# Minibinder design against a MerR family regulator

The target is a MerR family transcriptional regulator from Pseudomonadota, possibly a single domain of the protein. Its binding site is mostly helical, with a stretch rich in arginine and lysine, a short loop and several exposed hydrophobic side chains.

Target sequence: MKIGEIANAAGVTTSRIRFYEKRGIIAPAARGPNGYRDYPEDLIALLRFIEQAQGLGFTLREIASVEVRSGPHPISCAEAIGLLAKKRDAVDALIAEAEERKRRIDSLISELQESQARSED

Starting binder, 71 residues: SEAEEDYREALRLGRAALRRVSSPRVRRYLRRLIRGAERRDEEAGHDLFEIATQVQKGVSEMAVERQIEEQ

A model of the two together, with the target as the first chain:
């Protein structure tokens, strides 16, 4: 398929497809008879997967680290579970950091309230 | 050209992202990458496209800051 046909089918821009190709996320296009890029139809499923993974906060480096296969399931279940668990752990770390910041704020509020009460005595 | 088209798209996404983010660190990084993409620096264009796409998709600013720190 031509790049425009793939882009329309996957709901992405042609610039995004070329960007993924340059980053090595998708295989380089074969050249058709007239020298234009020719992409396999299977690429549509892979592009949709990449777009979804970026929305979950995966970096392109992280996405590139997994083995991709053709068909409607470009990533094996085991690889997908491993990738998602690692991202969940990263998100849990962000939550813990936010909770620690909140605890520090609460502690400062308590300290100021205590100081205020002593001043009023 | 395709390269010119791709830089224009990266810049469009980057400028839209700059309007959406409030983190001074993320804003400073986006401005640096936008300047690089305006000069047609290839790595700046690629980095701009990646970060701006994450902002467009609603990835949290904390997560984006963490990714910037890893670079």
């Amino acid at each position: 398929m031509k790049i425009g046909e793939i882009a329309n089918a996957a709901g992405v821009t042609t610039s995004r497809i070329r960007f993924y190709e340059k980053r090595g996320i998708i295989a380089p296009a074969a050249r058709g008879p007239n020298g234009y890029r020719d992409y396999p139809e299977d690429l549509i499923a892979l592009l949709r997967f990449i777009e979804q993974a970026q929305g979950l906060g995966f970096t392109l480096r992280e996405i590139a680290s997994v083995e991709v296969r053709s068909g409607p399931h470009p990533i094996s279940c085991a690889e997908a579970i491993g990738l998602l668990a690692k991202k969940r752990d990263a998100v849990d770390a962000l939550i813990a950091e936010a909770e620690e910041r909140k605890r520090r704020i609460d502690s400062l509020i308590s300290e100021l309230q205590e100081s205020q009460a002593r001043s009023e005595d | 050209s395709e390269a010119e088209e791709d830089y224009r798209e990266a810049l469009r996404l980057g400028r839209a992202a700059l309007r959406r983010v409030s983190s001074p660190r993320v804003r400073r990084y986006l401005r640096r990458l936008i300047r690089g993409a305006e000069r047609r620096d290839e790595e700046a264009g690629h980095d701009l496209f990646e970060i701006a796409t994450q902002v467009q998709k609603g990835v949290s600013e904390m997560a984006v800051e963490r990714q910037i720190e890893e670079q």

At the start, binder helix 1 faces target Ser15 and Arg18. Helix 3 runs past target Phe19 to the loop around Gly57, and helix 4 reaches target Leu94 and Glu97. Nothing here is measured experimentally: structures and binding effects are computed predictions. Each trial mutates the working design, meaning the best so far, and is compared with it.

## Trial 1: D6Q, H46M, K57N

The binder with D6Q, H46M and K57N is expected to bind far less avidly than the working design. Beforehand, binder Asp6 forms salt bridges with target Arg18 and Lys22, binder His46 rests against target Phe19, and binder Lys57 pairs with target Glu51. Lost charge pairing is a plausible cause, but the variant cannot be placed reliably on the target, and it is discarded.

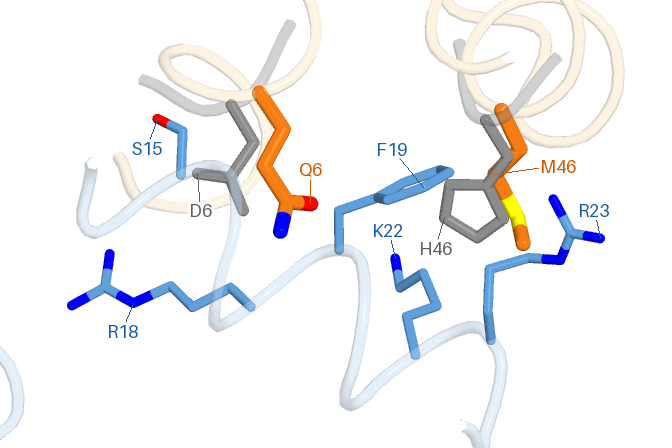
D6Q and H46M near target Ser15, Arg18, Phe19, Lys22 and Arg23, with old side chains gray, new ones orange and target residues blue. Only one of the repeated predictions is pictured each time, with dashes for its possible hydrogen bonds; the description keeps to bonds found in a majority of the models.

## Trial 2: E2Y, E50K, R66L

The predicted affinity with E2Y, E50K and R66L trails that of the working design by a wide margin. The set removes salt bridges from binder Glu2 to target Arg37 and from binder Arg66 to target Glu97. It also reverses the charge of binder Glu50, which hydrogen-bonds to the backbone of target Leu60. No dependable complex emerges to apportion blame, and the set is dropped.

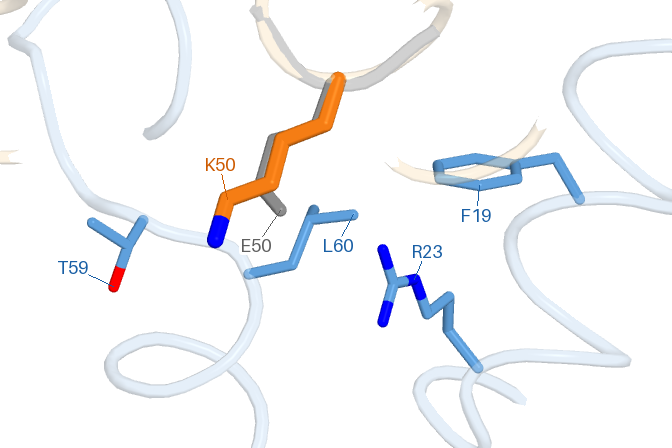
E50K, laid onto the earlier design's pose, near target Phe19, Arg23, Thr59 and Leu60.

## Trial 3: E69A

The E69A variant is predicted to bind about as strongly as the working design, which stays unchanged. Neither glutamate nor alanine at this helix 4 position keeps a steady contact with the target.

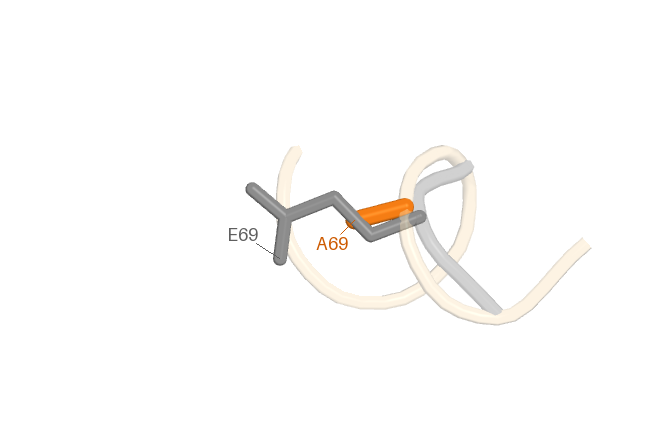
E69A, with no target residue close enough to draw.

## Trial 4: F49M

F49M is predicted to be roughly neutral for binding and is not kept. Phe49, in binder helix 3, lies against target Arg16 and Phe19, while methionine retains only the Phe19 contact. A sizeable nonpolar side chain seems able to stand in for the ring.

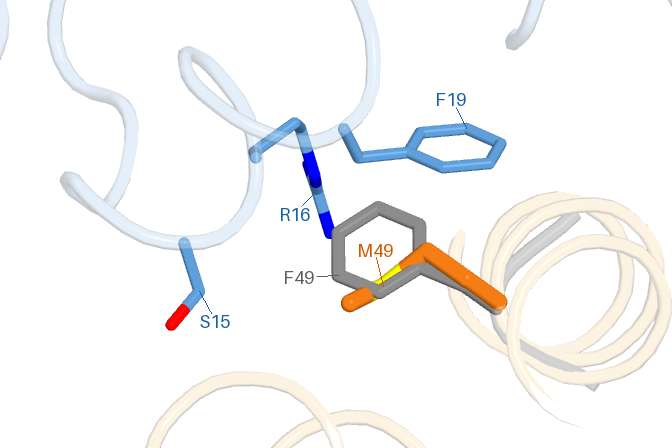
F49M beside target Ser15, Arg16 and Phe19.

## Trial 5: E2A

For the E2A variant, the modelled interface binds worse, so binder Glu2 stays. Alanine still touches target Arg18 but loses the salt bridge to Arg37. A close approach of like charges, binder Lys57 and target Arg16, also disappears without making up the loss. The acid at the tip of helix 1 therefore appears useful.

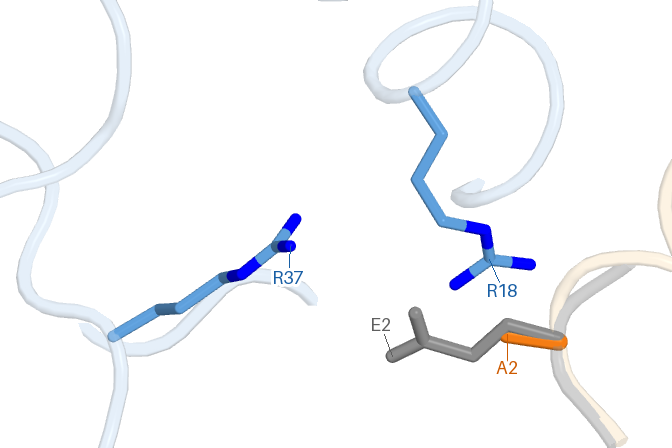
E2A beside target Arg18 and Arg37.

## Trial 6: D6T, L13E, Q67L

With D6T, L13E and Q67L, the complex is predicted to form far less readily, and the set is rejected. Threonine cannot reproduce the salt bridges of binder Asp6. Before mutation, binder Leu13 only grazes target Arg16, and binder Gln67 rests on target Thr59. Losing Asp6 is again a suspect, though the mutations are not separated and the variant's placement is uncertain.

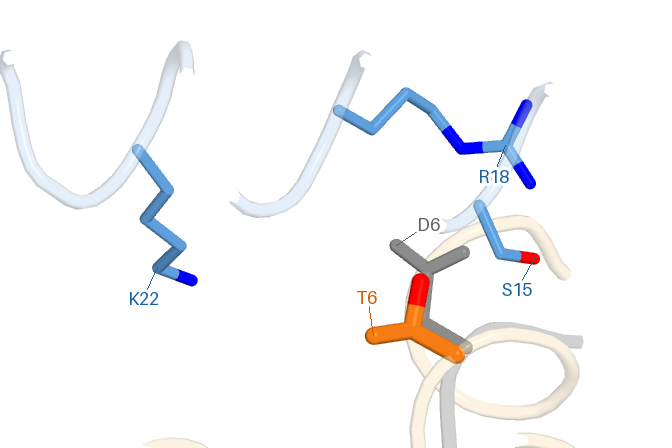
D6T near target Ser15, Arg18 and Lys22.

## Trial 7: D47I, A63L, Q67L

The binder with D47I, A63L and Q67L is expected to bind more avidly and becomes the working design. In helix 4, Ala63 scarcely reaches target Leu94, whereas Leu63 packs against both Val91 and Leu94. Binder Leu67 keeps the contact with target Thr59. In helix 3, Ile47 gives up a salt bridge to target Arg23.

Elsewhere, binder Gln54 gains contact with target Gly57 and binder Arg66 with target Leu94, while binder Met62 leaves target Glu97. Added hydrophobic packing may outweigh the lost charge pair, but no single mutation can be credited.

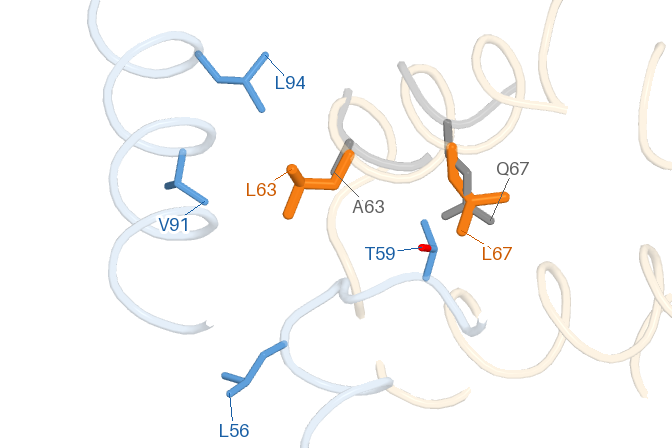
A63L and Q67L near target Leu56, Thr59, Val91 and Leu94.

## Trial 8: G45Y

The predicted affinity with G45Y exceeds that of the working design, and the mutation is carried forward. Gly45 in binder helix 3 has no lasting target contact, while tyrosine reaches target Phe19, probably burying more of that ring. Binder Glu50 also gains a salt bridge with target Arg23, although binder Leu63 slips off target Val91.

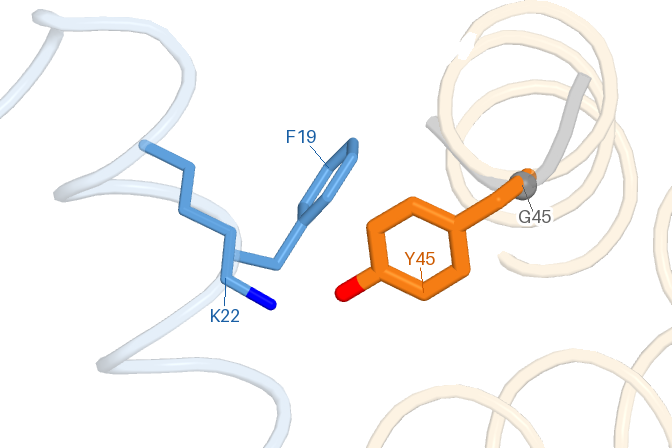
G45Y beside target Phe19 and Lys22.

## Trial 9: E50M, T53E, Q56D

The E50M, T53E and Q56D variant is predicted to bind far less strongly and is discarded. Methionine cannot replace the bonds that the binder's Glu50 carboxylate makes with target Arg23 and the Leu60 backbone. The other helix 3 mutations add acids where binder Thr53 brushes target Arg16 and binder Gln56 hydrogen-bonds to it. Without a trustworthy bound structure, blaming the loss of Glu50 remains an inference.

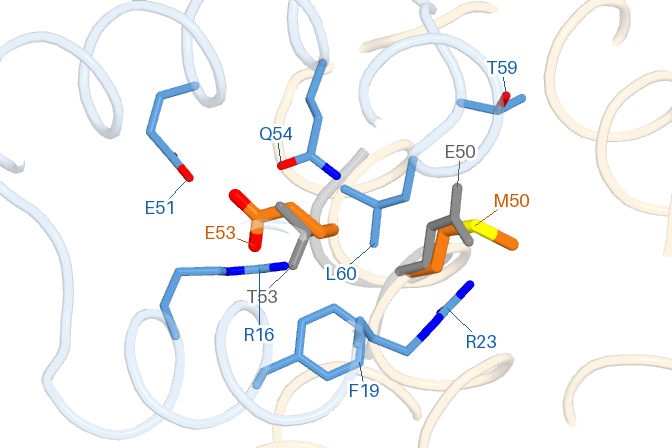
E50M and T53E among target residues including Arg16, Arg23, Glu51 and Leu60.

## Trial 10: R25I

Applied to this binder, R25I is predicted to be about neutral and is not adopted. The position lies in helix 2, where neither side chain steadily engages the target.

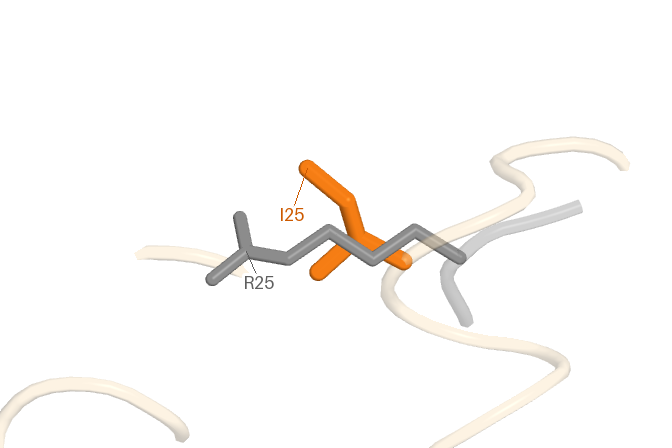
R25I, with no target residue near enough to show.

## Trial 11: H46F

For the H46F variant, the modelled interface binds much the same, leaving the working design unchanged. Both rings at this helix 3 position sit against target Phe19, Lys22 and Arg23, so greater hydrophobicity apparently adds little.

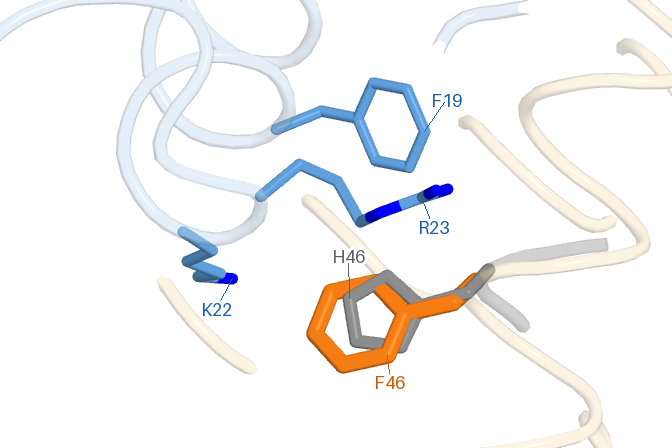
H46F beside target Phe19, Lys22 and Arg23.

## Trial 12: E5T, D6L, F49V

With E5T, D6L and F49V, the complex is predicted to form far less readily, and none is kept. Binder Glu5 and Asp6 both lose the charges that pair with target Arg18. Valine also has less reach than binder Phe49, which covers target Ser15, Arg16 and Phe19. Either loss could matter, and the new contacts cannot be modelled with confidence.

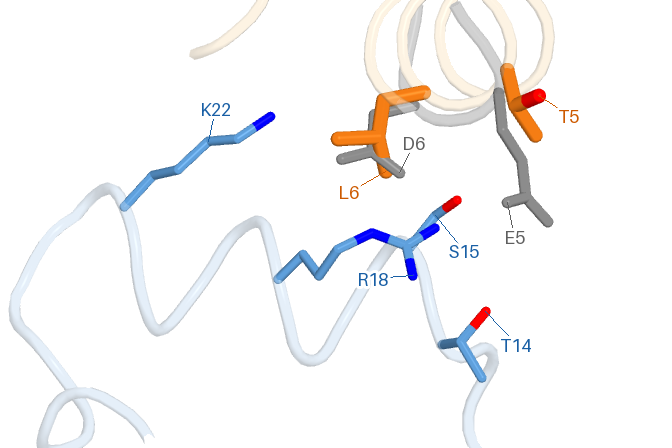
D6L and E5T, laid onto the earlier design's pose, near target Thr14, Ser15, Arg18 and Lys22.

## Trial 13: R25I, H46N, I51A

The binder with R25I, H46N and I51A is expected to bind more avidly and takes over as the working design. Binder Asn46 keeps histidine's contacts with target Phe19 and Arg23 but not Lys22. That lysine now pairs with binder Glu42 instead of Asp6, perhaps because the smaller asparagine leaves room. Binder positions 25 and 51 have no steady target contact before or after. R25I alone is predicted to be about neutral, which points toward H46N, I51A or the combination, but the contacts do not settle it.

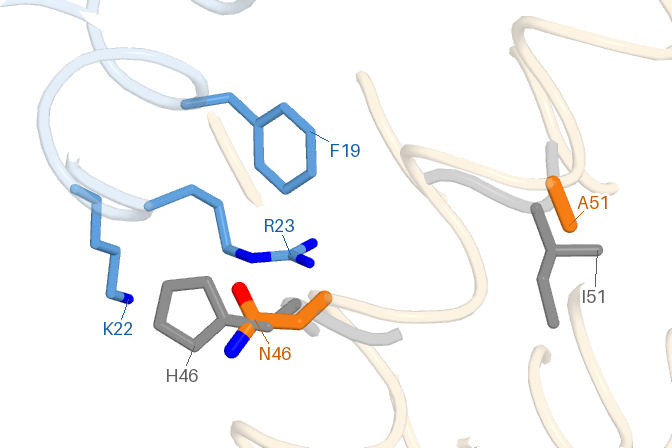
H46N and I51A with target Phe19, Lys22 and Arg23.

## Trial 14: Y45W, F49Y, Q54Y

The predicted affinity with Y45W, F49Y and Q54Y trails that of the working design, so the set is dropped. Binder Trp45 adds contact with target Lys22, and binder Tyr49 hydrogen-bonds to target Ser15 and the Arg16 backbone. Binder Tyr54 spreads further over the target loop and adds a hydrogen bond to the Leu60 backbone. Binder Asn46, however, loses target Phe19. The mostly richer contacts do not explain the decline.

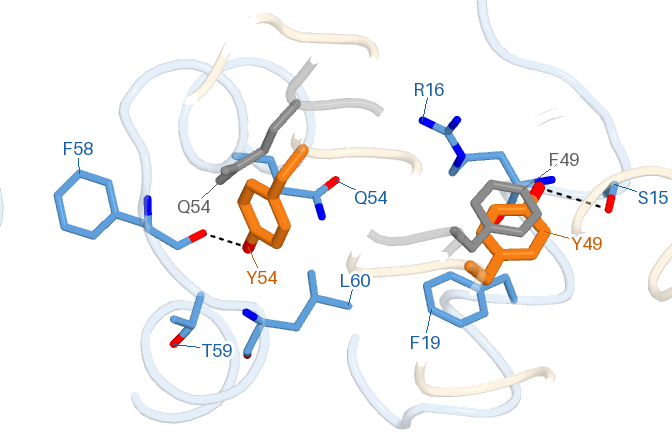
Q54Y and F49Y among target residues including Ser15, Arg16, Phe19, Phe58 and Leu60.

## Trial 15: F49R

The F49R variant is predicted to bind far less strongly and is rejected. It replaces the binder ring lying on target Ser15, Arg16 and Phe19 with a positive charge, and no reliable binding geometry remains. Since methionine is tolerated here, the likely problem is lost nonpolar packing together with repulsion from target Arg16.

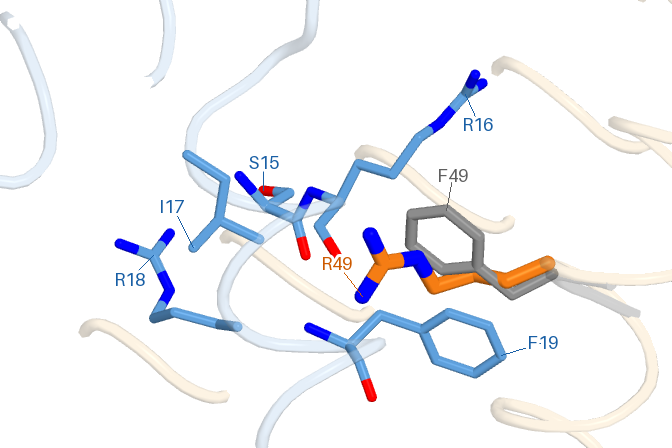
F49R, laid onto the earlier design's pose, near target Ser15 through Phe19.

## Trial 16: N46F, F49Y, Q56E

Together, N46F, F49Y and Q56E are predicted to be roughly neutral and are not carried forward. Binder Glu56 turns a hydrogen bond with target Arg16 into a salt bridge, and binder Tyr49 again bonds to target Ser15 and the Arg16 backbone. Target Lys22 gains contacts with binder Phe46, Tyr45 and Asp6 but loses Glu42. Gains and losses may cancel.

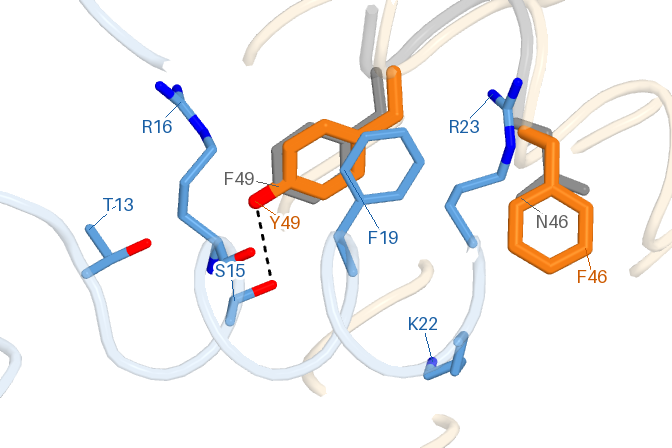
F49Y and N46F near target Ser15, Arg16, Phe19, Lys22 and Arg23.

## Trial 17: E70D

For the E70D variant, the modelled interface binds about equally well, and binder Glu70 stays. Either acid at the end of helix 4 only skims target Arg61, so shortening it probably has little to disturb.

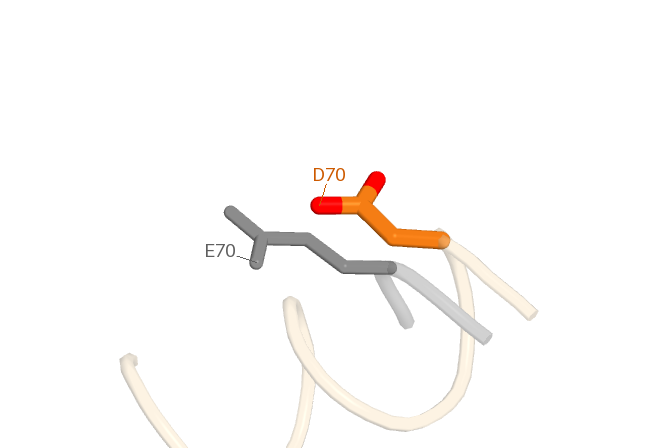
E70D, with no target residue close enough to include.

## The resulting design

The best design overall comes from trial 13 and is predicted to bind far better than the start, with a confidently modelled interface. It carries R25I, G45Y, H46N, D47I, I51A, A63L and Q67L.

Final sequence: SEAEEDYREALRLGRAALRRVSSPIVRRYLRRLIRGAERRDEEAYNILFEAATQVQKGVSEMLVERLIEEQ

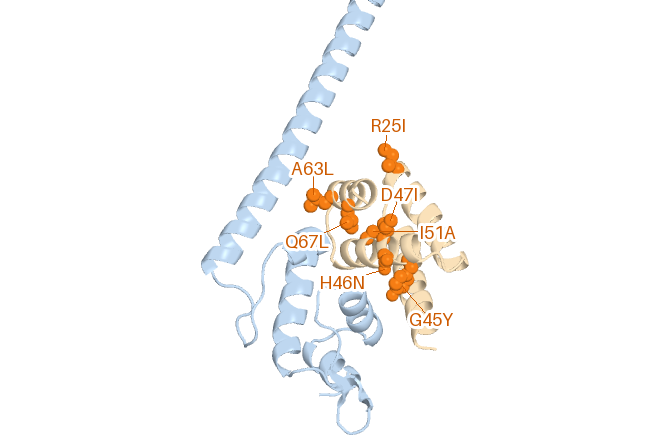
The whole final complex, with the target pale blue, the binder pale orange and side chains that differ from the start as orange spheres.

## What this target wants from a binder

The predictions favor acids facing the target's basic stretch. Binder Glu2, Glu5 and Asp6 surround target Arg18, with Glu2 also reaching Arg37, and binder Glu42 meets target Lys22. Binder Glu50 links target Arg23 with the Leu60 backbone. Every set that replaces Asp6 or Glu50 fares far worse, although among these acids only Glu2 is tested alone.

Around target Phe19, the predictions favor an aromatic side chain at binder position 45 and a large nonpolar one, phenylalanine or methionine, at 49. Position 46 needs no ring. Further along helix 3, the best design keeps polar contacts: Thr53 and Gln56 with target Arg16, Gln54 with the target's Phe58 backbone, and Lys57 with target Glu51. Leucines at binder positions 63 and 67, favored as part of a set, face the target's Val91 and Leu94 patch and Thr59, respectively.

The predictions argue against stripping the acids that anchor helix 1 and position 50, placing a positive charge at 49, or enlarging binder positions 45, 49 and 54 at once, which adds contacts yet lowers the predicted affinity.